The surface this binder covers, on a two-component system response regulator from Bacillus, is a long stretch of helices, loops and short strands. Hydrophobic patches run along it, with acidic and basic side chains scattered among them. The binder is a 91-residue helical minibinder.

Target sequence: MNPNYPKIKRVMNIDRQIIDDDQEILNFFKKISNEISQARFDLITSKISDLISHLESTQEVDLVIIDVNMPQNNGFDVAEYINIHYPFTSIIFMSYLPDYALDGYKYYPMDFMVKPVNLLRLKSTVSLVNNHKSRRKKKISISSNGKIHLIDIESILYIEKVGRKSCINLENGRIIECNQGLTILEEMLKDSNFFRSHQSFLVPLDKIEEVIQDTYMKSYNLKIKDCPKTINVSRSKYRELKEQLTFIF

Starting binder: MLSRSERAYLAIVAYRIDRNAYFKGLDGEITTEEEYKEDVKRAIREFVREFSEKTGASESSVEEVEEFLEDLGKRLAKDGWRRVKRKLGLL

Computed backbone of the complex, before any changes:
């Protein structure tokens, strides 16, 4: 039996919380959380103290559902607290009274749900958060010429410093130029098995087809799958490359 | 004149229009602030057209719906693009 590669440890933990003082609502979400794994809630509470404690102990809270009109607490105040302290957390408001939607916009909610909550709508909205988080781990963001490029990491053949710019060479023949240096790009790709083969090159290890010795320059070059360009490896980096290729293969 | 109930419904429509643009920005489908604002405007125009066709509402009623959505959509979209950039680590 062939040993498989180590299982990827990129389990996407999507943390979802709901605060509501209505026990029937809490029971509804507990049932959903138990029956639908893609809509699991990690905190289901009627107490603001539970919510704040969880937010402080968990840095990856992706979604909070907030009942706007709780008798002892204003849900908009909770949303304001989250926006100040946890600006990356998405907010959904809930209410029996749709009129609260008129006041909710200034808290930047991604949705407003009128109770009783429609399960299909809840699933659809939760899926947006799930899908985005899953996709983000597979992509990097580059700003170039006032435009954002969201690049699939698996599509990168190599990155080369050309003059003052870094050129990201993609499988489809596209080249994206950016002013970020290779050191910054290397850090952005640190979990994606990229290797800094040379001061001018950054290469994904899994696309290296062959290592070619250059006896004239006393250096090594890499042949990349489906790529006519060879990529330099500095002499000082060759030992490290060999170690990394042995570990992966 | 739009009732309180009608404005509440339209506010929810505006949230979803802006949310859709927001996720298009996060997914790389929208890449500039101008594209973001245009996506929101386009979605509002589409909703207003469908509203007019489905309801047969008077021209003045359709104009009231459009004005409300455009005002709220502009306020949401201004902040929405900033939040896209922040979420992507570009701000």

The binder's first helix runs from the target's P98 and L102, past Y105 and D111, to H132 and R135. Its third helix and tail reach the target's Y108, F88 and I148. All structures and binding effects here come from computation, and none has been measured. Each candidate is built on the best design so far and compared with it.

Is predicted binding enhanced by S to T at position 5, R to K at position 7 and A to G at position 8?

Result: Yes, enhanced. The binder's T5 hydrogen bonds to the target's D99, which serine only grazed, and K7 rests on the target's L102 as arginine did. Losing the methyl at position 8 may let the helix settle closer, since the binder's R4, Y9 and F68 gain contacts with the target's D103, P98 and L102, respectively. The credit cannot be divided, and all three mutations carry forward.

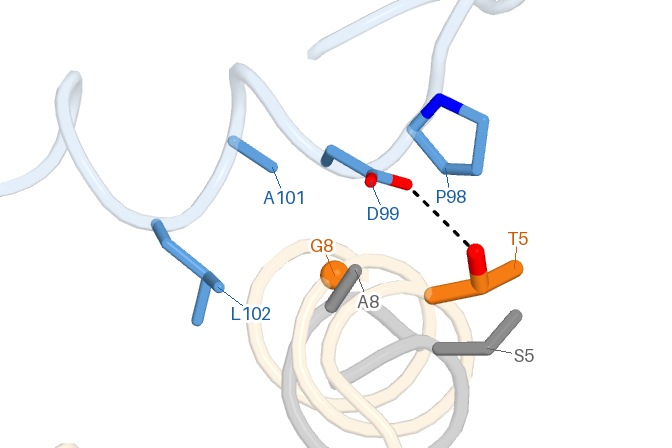
A to G at position 8 and S to T at position 5 beside the target's P98, D99, A101 and L102, with old side chains gray, new ones orange and target residues blue. Dashes in these pictures mark polar contacts in a single prediction; the text goes by what most predictions agree on, which may be fewer bonds.

If we swap R to I at position 86, does the binder hold onto the target any differently?

Result: Not really; the prediction is about the same. The arginine, on the third helix, only brushes the target's P87 and F88, and isoleucine brushes F88 alone. So peripheral a side chain probably contributes little either way. Arginine stays.

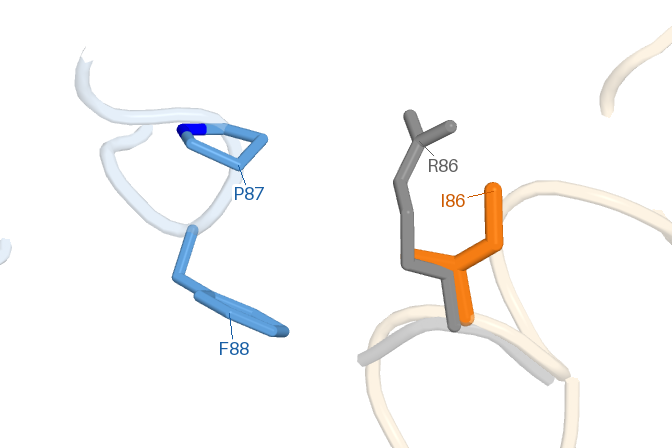
R to I at position 86, with the target's P87 and F88.

Does K to R at position 87 make this a weaker binder?

Result: No, a stronger one in the prediction. Both side chains lie against the target's F88, and arginine's flat guanidinium group may suit that ring. Yet it gives up lysine's hydrogen bond to the F88 backbone and sits near the target's positive R136. Although the binder's R19 gains a hydrogen bond to the target's M110 backbone, the contacts do not fully explain the improvement. R87 joins the best design so far.

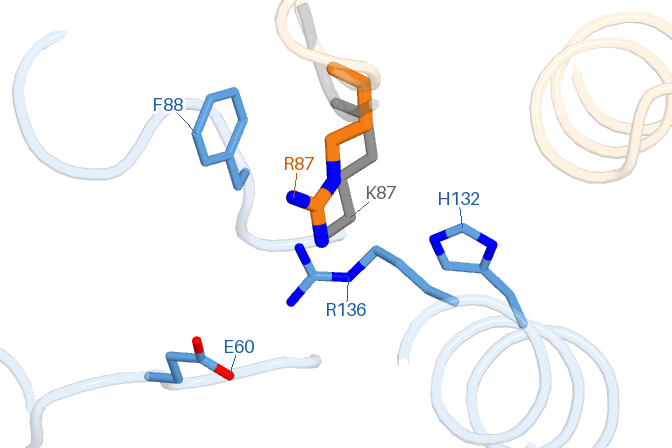
K to R at position 87, with the target's E60, F88, H132 and R136.

Were the binder to carry Y to E at position 15, D to A at position 27 and L to A at position 88, how would it fare?

Result: Likely far worse. The binder's Y15 nestles among the target's A101, G104, Y105, P109 and F112 and hydrogen bonds to the backbone there, whereas glutamate, a poor chemical match for this largely nonpolar patch, keeps only P109. The alanines give up D27's salt bridge to the target's R135 and L88's hold on the target's S141 and I148. Any of these losses could matter.

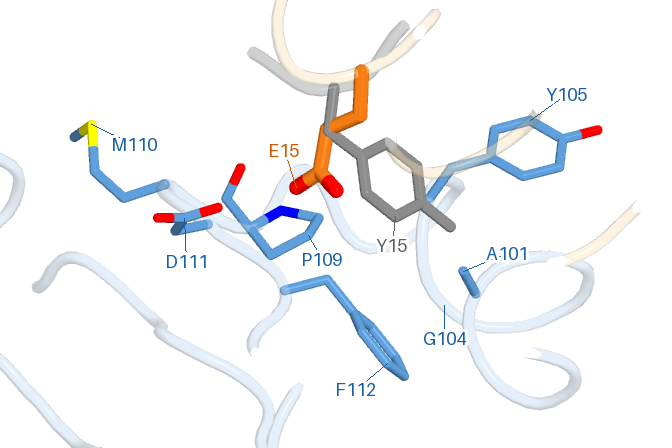
Y to E at position 15, with the target's A101, G104, Y105, P109 and F112.

With I to W at position 12, R to Y at position 16 and L to Y at position 76, should we expect to keep, gain or lose binding?

Result: Likely to lose a great deal. Before the change, the binder's I12 fits against the target's A101 and F112, R16 pairs with the target's D111, and L76 meets the target's Y105. Three large rings may crowd the interface, but this candidate cannot be placed reliably, so its new contacts are unknown.

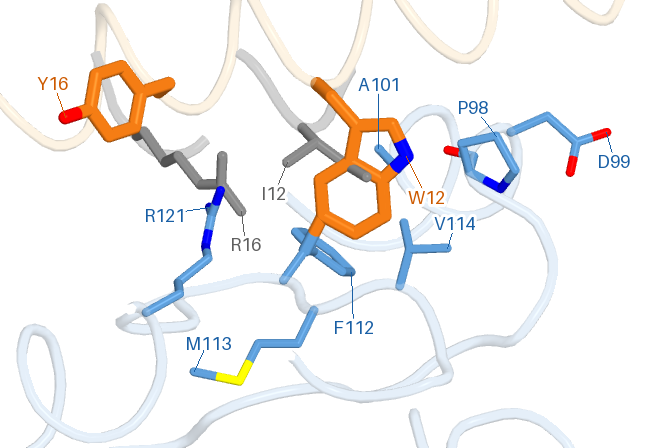
I to W at position 12 and R to Y at position 16, with the target's A101, F112 and R121.

So if I introduce Y to I at position 15, D to A at position 18 and R to N at position 19, does binding go down?

Result: No, predicted binding holds about steady. Isoleucine lacks tyrosine's hydrogen bonds but still touches the target's Y105 and P109. Asparagine loses the salt bridge to the target's D111 while keeping the bond to its M110 backbone, and position 18 makes no lasting contact either way. New contacts elsewhere, including a salt bridge from the binder's R4 to the target's D99, may compensate. These mutations are not kept.

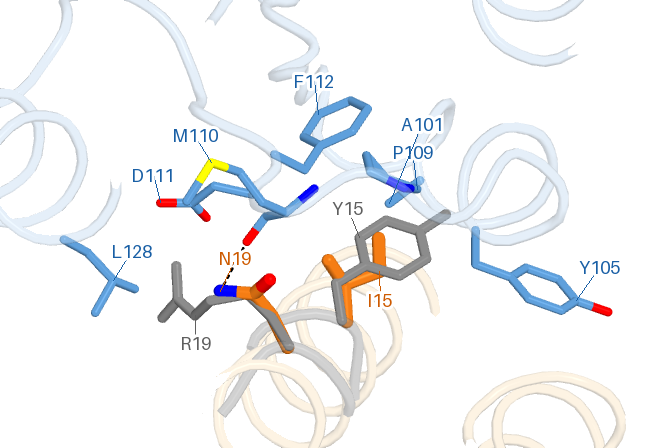
Y to I at position 15 and R to N at position 19, with the target's Y105, P109, M110 and D111.

Do K to V at position 7, D to Y at position 27 and R to K at position 87 enhance binding?

Result: No, it is predicted to be greatly diminished. Valine still meets the target's L102, but the binder's nearby R4 loses the target's L102 and D103. Tyrosine lies against the target's H132 and R135 without aspartate's negative charge to pair with R135. Lysine, which hardly reaches the target's F88, undoes an earlier gain and probably adds to the cost.

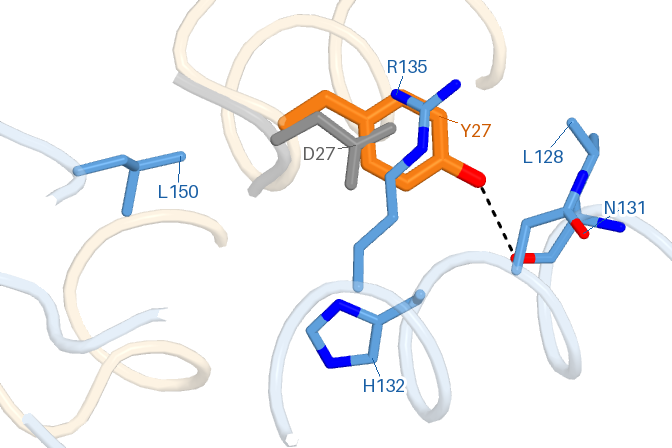
D to Y at position 27, with the target's H132 and R135.

If we swap Y to R at position 9, A to V at position 11 and R to K at position 87, does the binder's hold change?

Result: Yes, its modelled hold is much weaker. Arginine keeps tyrosine's contact with the target's P98, valine extends from the target's A101 to L102 and Y105, and lysine hydrogen bonds to the target's F88 backbone. The binder's F68 does slip off the target's L102, perhaps displaced by valine, but the contacts hardly account for so large a drop.

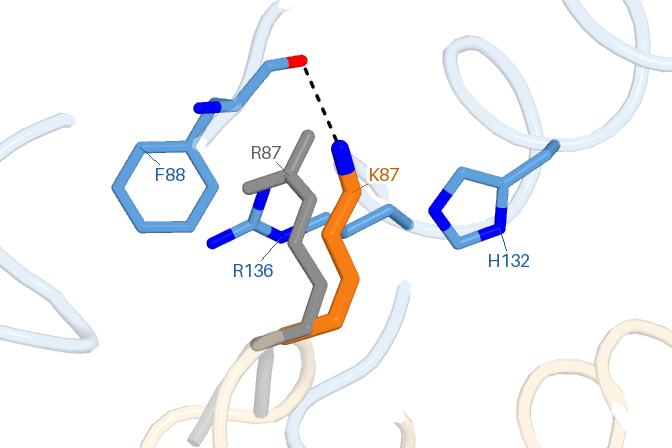
R to K at position 87, with the target's F88, H132 and R136.

Do A to R at position 11, R to Q at position 16 and R to L at position 86 weaken the binder?

Result: Yes, it is predicted to be far weaker, and it sits differently. Position 11 moves from the target's A101 to L102, suggesting that a long side chain cannot fit where alanine did. Neutral glutamine trades the salt bridge with the target's D111 for contact with its Y105, and the binder's R4 loses its partners. Leucine at 86 makes no lasting contact.

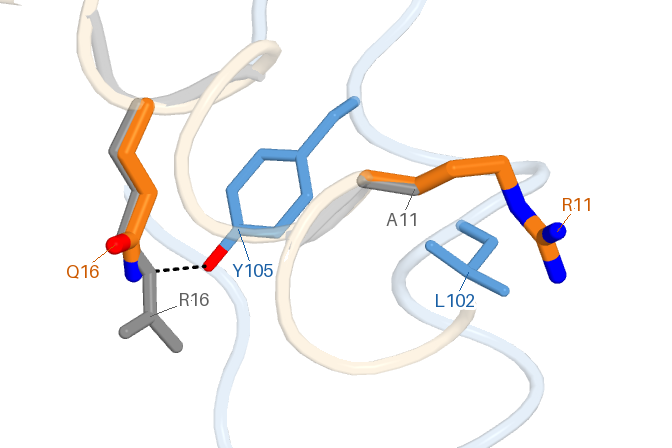
R to Q at position 16 and A to R at position 11, with the target's L102 and Y105 and the old binder laid onto the new pose.

How would the binder fare with G to L at position 8, F to K at position 23 and R to F at position 83?

Result: Likely far worse, again with a changed placement. Leucine adds bulk where glycine sat close to the target, yet only grazes the target's L102. The binder's F23 covered the target's M110, L128 and H132, while charged lysine scarcely reaches M110. Phenylalanine at 83 keeps contact with the target's Y108, so the first two mutations are the more plausible causes.

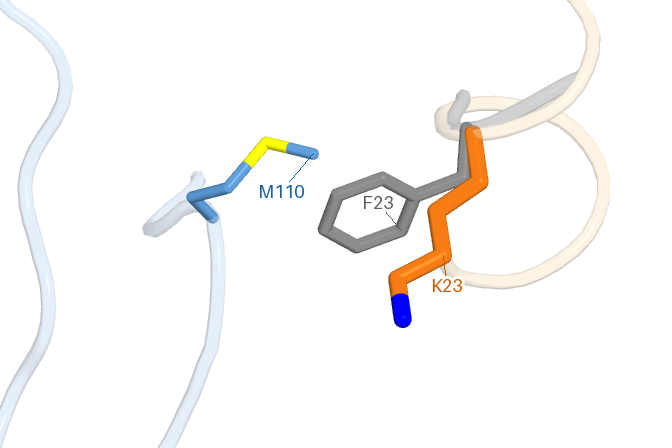
F to K at position 23, with the target's M110 and the old binder laid onto the new pose.

Is a candidate with D to W at position 27, R to V at position 83 and L to K at position 88 expected to keep, gain or lose binding?

Result: Likely to lose heavily. Tryptophan stays against the target's R135 but cannot form a salt bridge, and valine loses the target's Y108. Lysine leaves the target's S141 and I148 to pair with its E154. The binder moves, and its W81 also lets go of the target's I148. The new charge pair apparently cannot make up for all this.

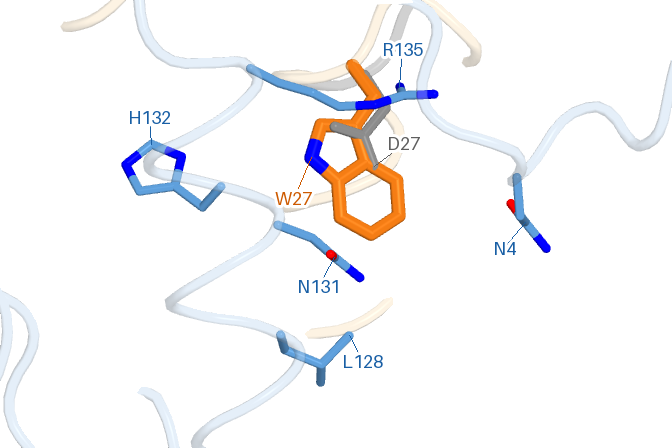
D to W at position 27, with the target's H132 and R135 and the old binder laid onto the new pose.

So if I introduce F to H at position 23, does binding go down?

Result: Yes, predicted binding drops. Of the target's M110, L128 and H132, histidine retains only L128, and the binder's R19 loses its bond to the target's M110 backbone. With just one mutation, the inference is cleaner: this patch seems to prefer a hydrophobic ring to a smaller, polar one.

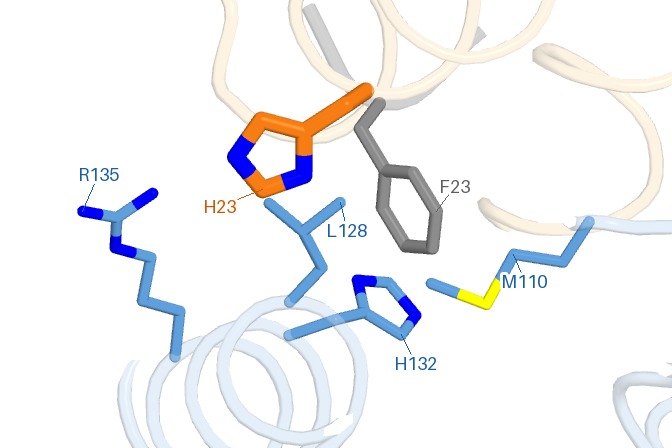
F to H at position 23, with the target's M110, L128 and H132.

Is binding enhanced by D to M at position 79?

Result: No, it is essentially unaltered in the prediction. Methionine settles against the target's Y108, which aspartate only skimmed, while the binder's R19 exchanges its hydrogen bond to the target's M110 for one to T125. An added contact need not bring a gain, and aspartate stays.

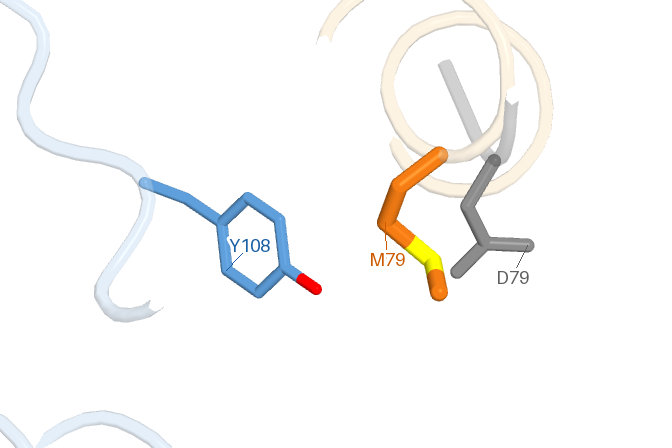
D to M at position 79, with the target's Y108.

If we swap in T to S at position 5, Y to N at position 9 and R to K at position 87, does the binder hold on any differently?

Result: Yes, it is predicted to hold less well. Serine loses threonine's hydrogen bond to the target's D99, while asparagine still touches the target's P98. Lysine bonds to the target's F88 backbone but no longer lies against that residue. Since R87 was an improvement by itself, reversing it probably explains part of the decline.

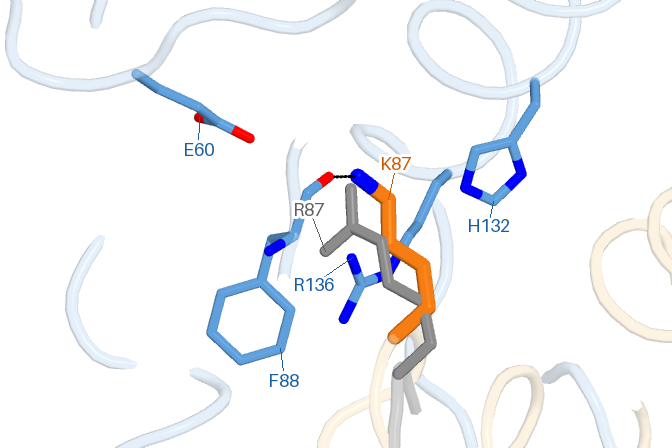
R to K at position 87, with the target's E60, F88, H132 and R136.

Do R to H at position 4, R to Q at position 16 and L to T at position 88 make this a weaker binder?

Result: Yes, weaker by prediction, and repositioned. Histidine keeps the target's L102 but loses the salt bridge to its D103. Glutamine only skims the target's D111, and the smaller, more polar threonine loses the target's S141 and I148. Contacts fall away at both ends and in the middle, so no single mutation can be blamed.

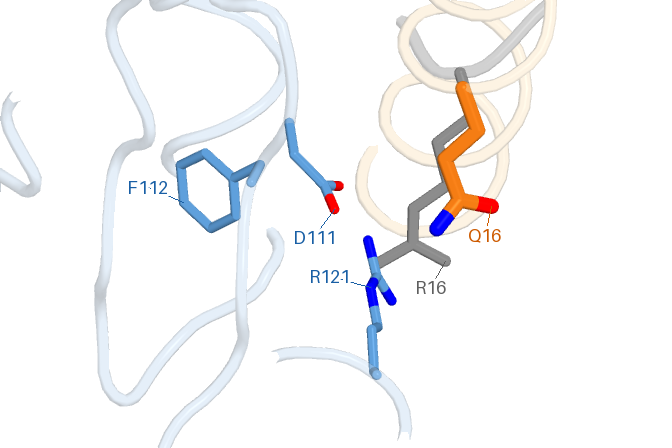
R to Q at position 16, with the target's D111, F112 and R121.

The best design overall carries S to T at position 5, R to K at position 7, A to G at position 8 and K to R at position 87. It is predicted to bind better than the starting binder, with a confidently modelled interface.

Final binder: MLSRTEKGYLAIVAYRIDRNAYFKGLDGEITTEEEYKEDVKRAIREFVREFSEKTGASESSVEEVEEFLEDLGKRLAKDGWRRVKRRLGLL

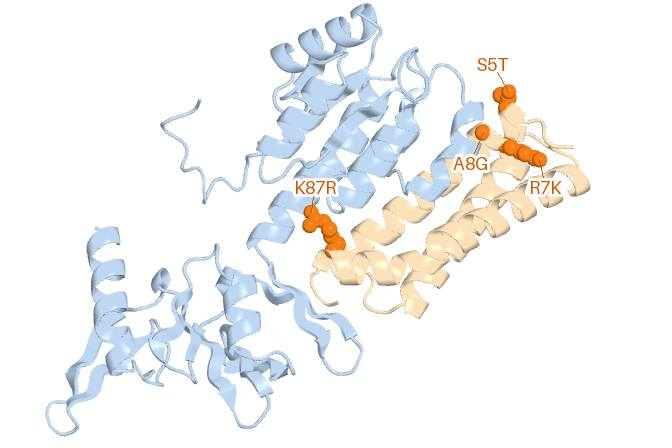
The whole final complex, with the target pale blue, the binder pale orange and side chains that differ from the start as orange spheres.

What does this target want from a binder? The clearest predictions, from single mutations, favor phenylalanine over histidine at binder position 23, against the target's M110 and L128, and arginine over lysine at 87, beside the target's F88. Positions 79 and 86 tolerate the hydrophobic replacements tried.

The remaining advice rests on combined mutations and is less certain. Along the first helix, the predictions favor threonine at 5 for the target's D99, small residues at 8 and 11, and tyrosine or isoleucine over glutamate at 15. They favor complementary charges, with the binder's R4, R16 and D27 facing the target's D103, D111 and R135, although the salt bridge from binder position 19 appears dispensable. On the third helix, they favor leucine at 88 against the target's I148. They argue against crowding the close-fitting face of the first helix, removing the charges at 4, 16 and 27, and putting polar side chains at 23 or 88.